Designing a minibinder against a Streptomyces AbiEi family antitoxin

How do you grip a surface whose side chains often offer so little to hold? Our target is a type IV toxin-antitoxin system AbiEi family antitoxin domain-containing protein from Streptomyces. Its largely helical site mixes alanines and glycines with leucines, a tyrosine and scattered charges, so a partner must fit shallow nonpolar patches without stranding polar groups. Every structure and binding outcome here comes from computation, and nothing has been measured.

The target sequence: MSKHATFHWPLLSALRQAQIVEQEREKAASQNYVVAAASLEEARLTLEEARLTLEDAQRRCEGVGTAVKAGEDYLQAHLNNQSHHASGKETADPALAAADTDTSLREELVALLSGAGELRVAQIYALVQATRPTESKSNIRSQLSRLSRQGKIERVRQGVYRALSTGGSGTMN

The starting design, a 76-residue minibinder: SKKALEKFKTMVKIMLIIFIRMSQSPGKDKEVYAEIMAEMMKEMMKMYKKLKKNGDIDADELDRMMLGMMEIMENQ

Co-folded model of the target and the binder:
């Protein structure tokens, strides 16, 4: 054995041991970093899936809420119309019976628009004729025109009508 | 009775209002309205069966309203 090897052996051995310790420490830190990075990526994917699920649930809640409001608005208007006719004015006079029918039709048209919001005339025909099959399209148009002149509904454009809401335009603000 | 028939007519109108809103909606929102309509149809079928069993109401009128509603939903 040369004296050079003996002279540097204790210091070199200590440095080699320190190198092994630091290499093992580096390896352990690298493994911990890889595990942490994988955990973060898994959490990111889980969060993204949760975000998409939340957006779908929000869209579903909005759809249900809109449908409930449409139904409630129609039902409230329809019940109000029934209250107006609760006095039971039953008459055999054909002219008075025709006037009552037209008044009932006008009230129903307002109720339909309160629920649906905006309707095309063809949709109004279908809605009215579903429960009033003998009602003429000509009379429906005449009553829509009358309601529009009275300011009870709005003609948005030719063949399109919308309800006027006295309570919905700013009452809750 | 007359009250039960009026409730059924009201349900028909609400059903058609929801159908019209569904037909105007984007594709994703149509699925929500279709689910709502399915639940309403289930309740309406219960009421229809109850009204037919009572015999108080003209069954032909009741069937005509059901058929008319279904035709409106199919044709547009």
């Amino acid at each position: 054995m040369s004296k050079h090897a003996t002279f540097h052996w204790p210091l070199l051995s200590a440095l080699r041991q320190a190198q092994i310790v630091e290499q093992e420490r580096e390896k352990a830190a690298s493994q911990n970093y890889v595990v942490a990075a994988a955990s973060l990526e898994e959490a990111r994917l889980t969060l993204e899936e949760a975000r998409l699920t939340l957006e779908d649930a929000q869209r579903r809640c909005e759809g249900v809420g809109t449908a409930v409001k449409a139904g409630e608005d129609y039902l409230q208007a329809h019940l109000n119309n029934q209250s107006h006719h609760a006095s039971g004015k039953e008459t055999a006079d054909p002219a008075l019976a025709a006037a009552d029918t037209d008044t009932s039709l006008r009230e129903e048209l307002v109720a339909l628009l309160s629920g649906a919001g905006e309707l095309r005339v063809a949709q109004i025909y279908a809605l009215v004729q579903a429960t009033r099959p003998t009602e003429s399209k000509s009379n429906i148009r005449s009553q829509l025109s009358r309601l529009s002149r009275q300011g009870k509904i709005e003609r948005v454009r030719q063949g399109v009508y919308r309800a006027l809401s006295t309570g919905g335009s700013g009452t809750m603000n | 009775s007359k009250k039960a028939l009026e409730k059924f007519k009201t349900m028909v109108k609400i059903m058609l209002i929801i159908f019209i809103r569904m037909s105007q909606s984007p594709g994703k929102d149509k699925e929500v309205y279709a689910e709502i309509m399915a639940e309403m149809m289930k309740e309406m079928m219960k009421m229809y069966k109850k009204l037919k069993k009572n015999g108080d109401i003209d069954a032909d009128e009741l069937d005509r309203m059901m058929l008319g509603m279904m035709e409106i939903m199919e044709n547009q």

The binder's first helix lies across the target's Ala67, Tyr74 and Leu127. Its second reaches the target's Arg60, and its third the target's Ala126 and Thr131. Each round makes substitutions in the running best, initially this design, and is compared with it.

1. We begin with I14T, I20V and R21H in the first helix. Ile14 packs against the target's Tyr74, and Ile20 against its Leu119, Gln123 and Leu127. Arg21 touches the target's Thr66 and Ala70 and hydrogen-bonds to its Ala116 backbone. Predicted binding is far weaker, and the starting design stays. No reliable pose emerges; lost nonpolar surface and shorter reach may both contribute.

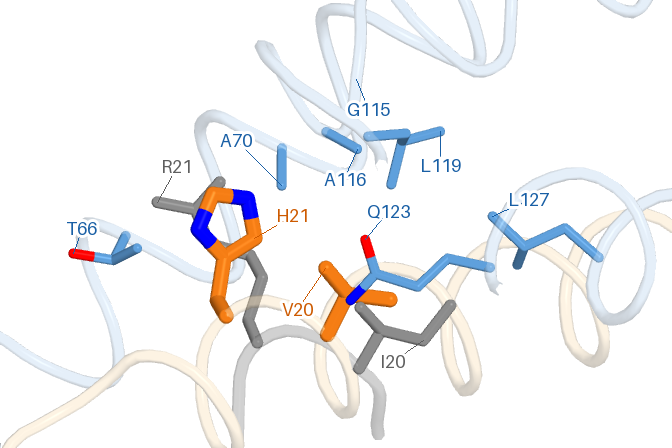
R21H and I20V near target Ala70, Ala116 and Leu127, with old side chains gray, new ones orange and target residues blue. The close-ups each come from a single predicted structure, whose polar contacts are dashed; only those that persist from model to model count as bonds in the text.

2. Next come K13R, I20V and V32L. Lys13 packs against the target's Tyr74, Leu127 and Thr131, with a salt bridge to Glu108 and a hydrogen bond to Thr131. Ile20 sits as before, and second-helix Val32 touches the target's Arg60. The trio comes out ahead in the prediction and becomes the running best. Arg13 keeps both polar links and adds packing on Glu108, despite the target's like-charged Arg132 nearby. Val20 gives up the target's Gln123, while Leu32 adds its Gly63. Closer packing may explain the gain, but we cannot credit any single substitution.

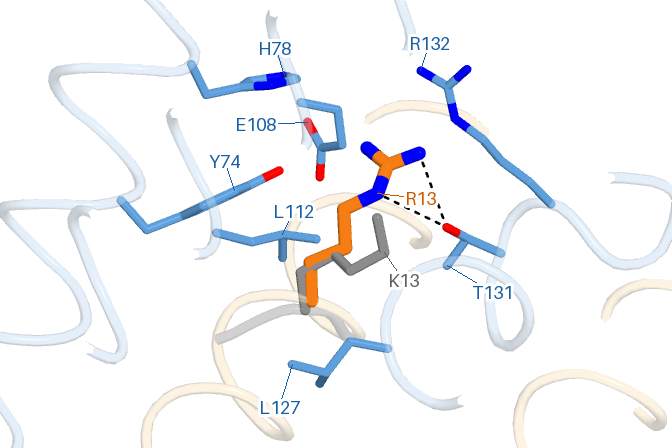
K13R among target Tyr74, Glu108, Thr131 and Arg132.

3. R21D replaces an arginine that now touches the target's Ala70 and hydrogen-bonds to its Gly115 backbone. The variant underperforms in silico and is dropped. Asp21 only grazes the target's Thr66 and Ala67, probably because it is short and cannot donate a hydrogen bond to a backbone carbonyl.

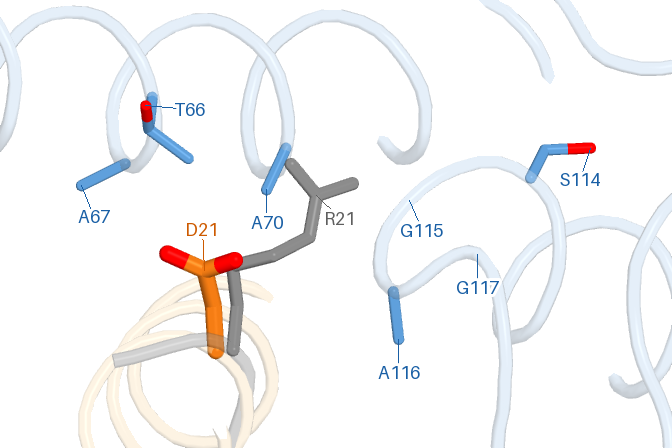
R21D near target Thr66, Ala67, Ala70 and Gly115.

4. Consider K9D with L32H. First-helix Lys9 rests on the target's Thr131, and Leu32 on its Arg60 and Gly63. The pair is predicted to be severely damaging, so we discard it. The model finds no convincing pose, perhaps because both positions lose aliphatic packing surface.

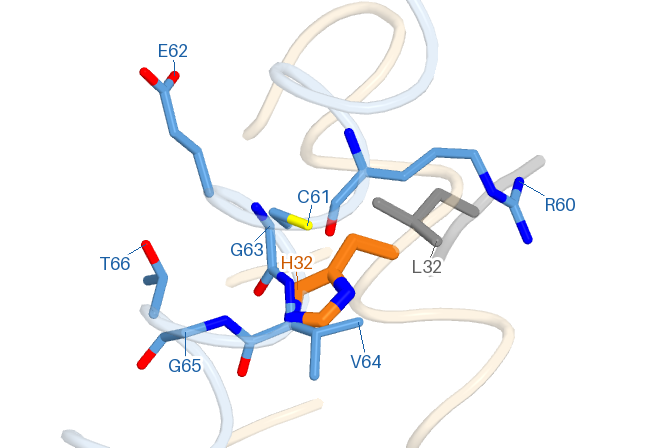
L32H, laid onto the earlier design's pose, near target Arg60, Gly63 and Val64.

5. E35Y changes the second-helix glutamate that forms a salt bridge with the target's Arg60. It is predicted to be tolerated, with little change, and the running best stands. Tyr35 makes no lasting contact, while the binder's Arg64 picks up the target's Pro133. The bridge seems dispensable, perhaps because water competes for these charges.

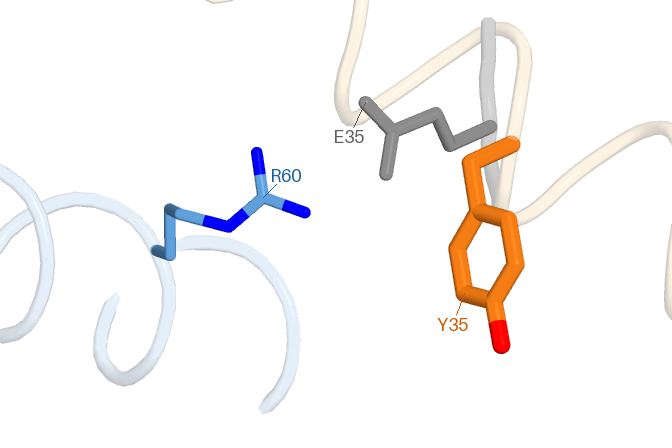
E35Y beside target Arg60.

6. Now take I17P and I36V. Ile17, in the first helix, contacts the target's Ala70, Tyr74, Leu112, Gly115 and Ala116; Ile36, in the second, contacts its Val64 and Ala67. The variant falls far behind in the prediction and is set aside. Pro17 loses Ala70 and Tyr74, and Val36 only brushes Val64. Proline lacks the backbone NH that a helix needs, making it a plausible culprit, though the thinner packing at 36 could also matter.

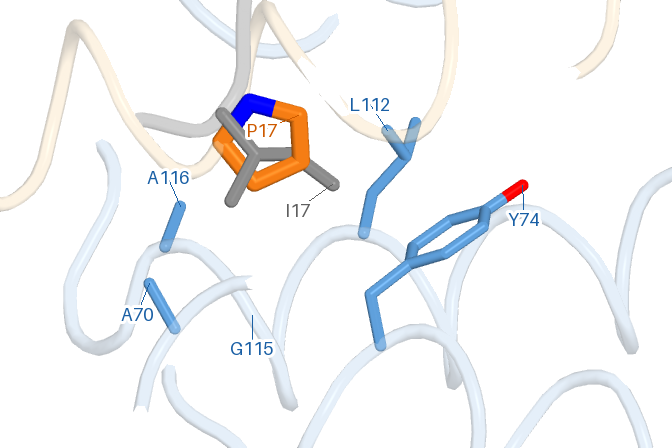
I17P among target Ala70, Tyr74, Leu112, Gly115 and Ala116.

7. I17A alone replaces that same isoleucine, with the same neighbors. Predicted binding is stronger, and we carry it forward. Ala17 still touches the target's Tyr74, Gly115 and Ala116, while the binder's Ile18 gains target Ala70 and its Val20 gains target Ala116. The binder's Thr10 trades a hydrogen bond with target His78 for packing. A small residue that, unlike proline, favors helices probably lets the surfaces settle together.

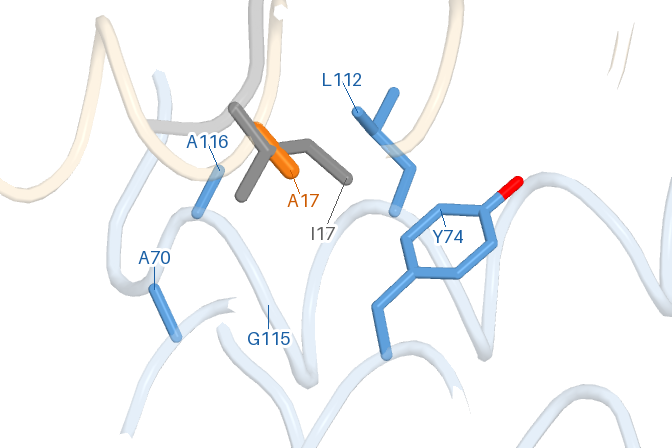
I17A among target Ala70, Tyr74, Leu112, Gly115 and Ala116.

8. We turn to T10F and G68R. Thr10 lies against the target's His78, whereas third-helix Gly68 has no stable contact. Together they are predicted to be advantageous and enter the running best. Phe10 packs on the target's Tyr74 and His78, although the binder's Arg13 leaves Tyr74. Arg68 hydrogen-bonds to the target's backbone at Gln129 and Ala130 and packs on Ala130 and Pro133. Aromatic packing and bonds to carbonyls at a helix end could each help.

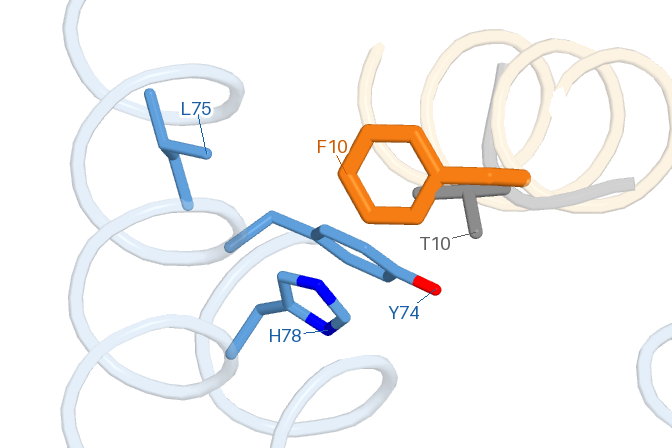
T10F beside target Tyr74, Leu75 and His78.

9. This round combines K9M, V12L and E61R. First-helix Lys9 and Val12 both touch the target's Thr131, and third-helix Glu61 skims its Pro133. The combination is predicted to weaken binding and is not kept. Met9 retains Thr131, but Leu12 and Arg61 barely meet the target, and the binder's Arg68 loses its backbone hydrogen bonds. Added bulk or charge may disturb this corner.

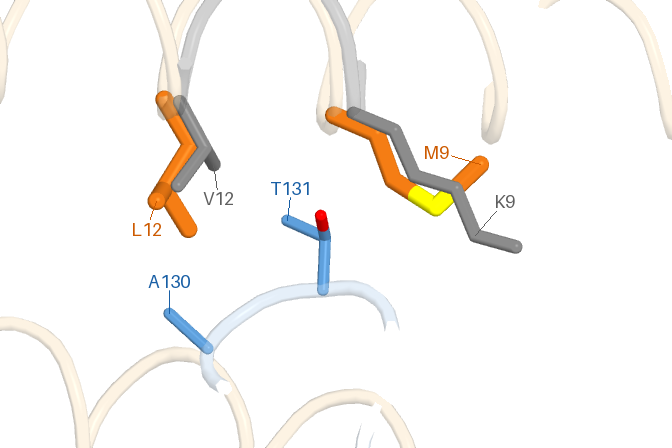
V12L and K9M near target Ala130 and Thr131.

10. G27T alters a loop glycine with no persistent target contact. Predicted binding is about the same, so Gly27 stays. Thr27 reaches the target's Glu62, but this peripheral contact apparently adds little.

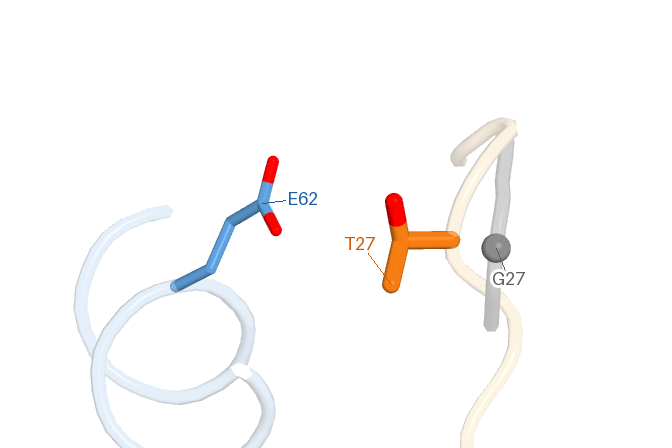
G27T beside target Glu62.

11. Here we have I18V, E35R and I72L. Ile18 covers the target's Ala67, Ala70 and Gly71, Glu35 pairs with its Arg60, and third-helix Ile72 packs on its Ala126 and Leu127. The set comes out behind in the prediction and is dropped. Leu72 keeps its partners, but Val18 loses Gly71, and Arg35 puts positive charge beside Arg60. Since Tyr35 was tolerated, repulsion or poorer packing seems likelier than the missing bridge alone.

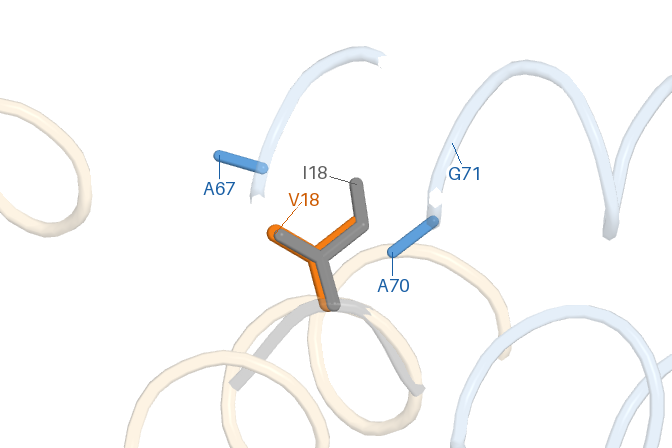
I18V against target Ala67, Ala70 and Gly71.

12. Then come R13F and R21K. Arg13 holds the target's Glu108 and Thr131. Arg21 now packs on the target's Ala70 and Ala116, forms a salt bridge with Asp73, and hydrogen-bonds to the Ser114 and Gly115 backbone. Predicted binding is much weaker, and both arginines remain. No dependable pose is found. Phenylalanine cannot pair with glutamate, and lysine may not reproduce arginine's spread of hydrogen bonds.

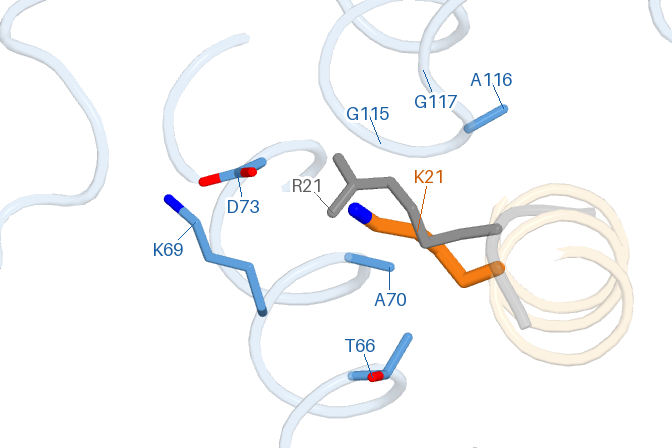
R21K, laid onto the earlier design's pose, near target Ala70, Asp73 and Gly115.

13. F10Q, R13K and R68M act on Phe10's packing with the target's Tyr74 and His78, Arg13's links to its Glu108 and Thr131, and Arg68's bonds to its backbone. The variant badly underperforms in silico and is discarded. It has no trustworthy pose, possibly from losing an aromatic ring and hydrogen-bond donors together. Lysine at 13 did permit a pose in the starting design.

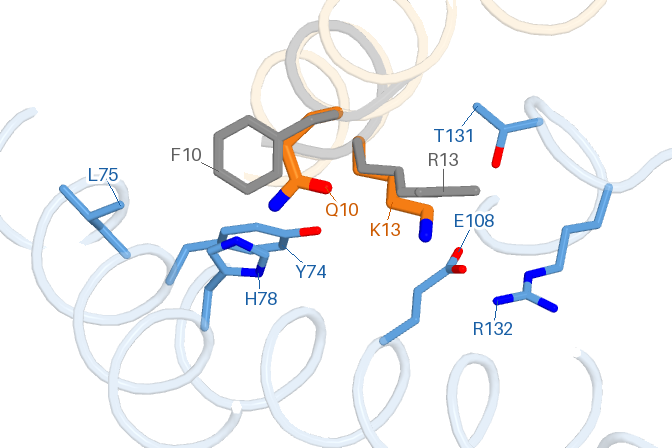
R13K and F10Q, laid onto the earlier design's pose, near target Tyr74, His78, Glu108 and Thr131.

14. Next are R13K, R21M and I36S. The arginines bridge to the target's Glu108 and Asp73, respectively, and Ile36 packs on its Val64 and Ala67. These substitutions are predicted to weaken binding greatly, leaving the running best unchanged. The pose is uncertain. Methionine cannot make Arg21's polar links and serine offers little nonpolar surface, so either could contribute.

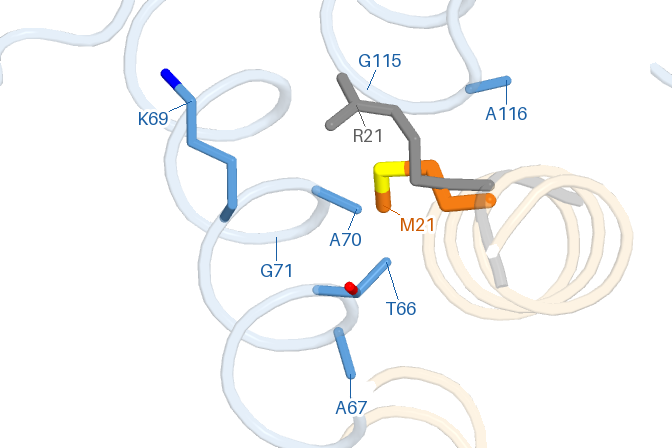
R21M, laid onto the earlier design's pose, near target Ala70, Gly115 and Ala116.

15. Take R21T, M65H and I72A. Arg21 ties into the target's Asp73 and backbone, third-helix Met65 rests on its Thr131, and Ile72 on its Ala126 and Leu127. The prediction puts this variant far behind, and we drop it. No credible pose appears, perhaps because polar anchoring and nonpolar packing are stripped away together.

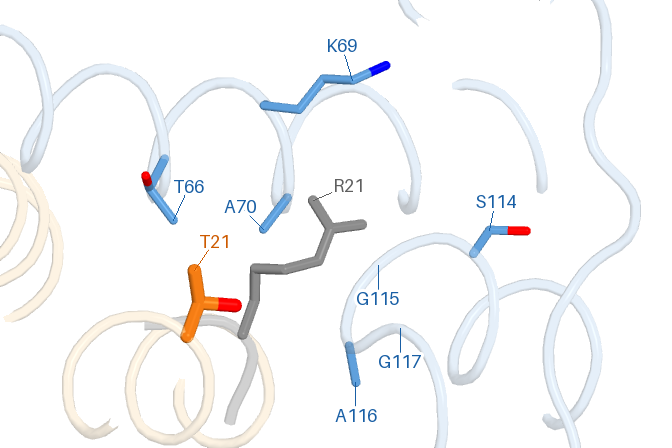
R21T, laid onto the earlier design's pose, near target Ala70, Ser114, Gly115 and Ala116.

The overall best is the round 8 design, carrying T10F, K13R, I17A, I20V, V32L and G68R. Its modelled interface is confident, and its predicted binding is far stronger than the starting design's.

The final sequence: SKKALEKFKFMVRIMLAIFVRMSQSPGKDKELYAEIMAEMMKEMMKMYKKLKKNGDIDADELDRMMLRMMEIMENQ

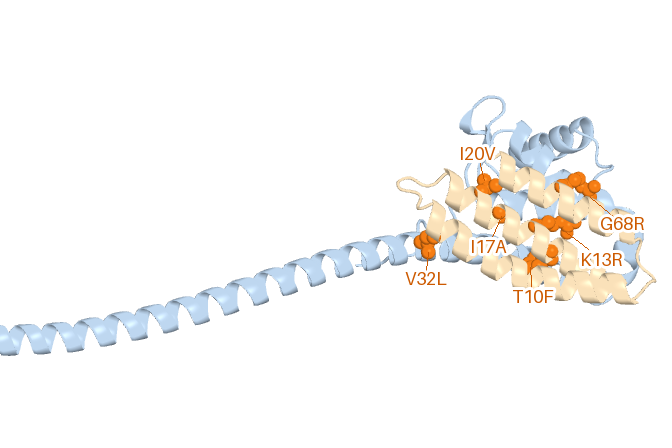
The final complex, with the target pale blue, the binder pale orange and side chains that differ from the start as orange spheres.

So what does this target want? The predictions favor a closely fitted first helix, with small alanine at binder position 17, the only gain traced to a single substitution. Around it they favor aromatic Phe10 against the target's Tyr74 and His78, and aliphatic side chains at binder positions 14, 18 and 20. The binder's Leu32, Ile36, Met65 and Ile72 extend that nonpolar contact.

They also favor arginines at binder positions 13, 21 and 68, reaching the target's Glu108, its Asp73 and nearby backbone, and its backbone at Gln129 and Ala130, respectively. Binder positions 27 and 35 show some latitude. Aspartate at 21 is disfavored. On the less certain evidence of combined substitutions, the predictions also argue against other replacements of Arg21, proline in the first helix, polar residues at nonpolar contacts, and positive charge facing the target's Arg60.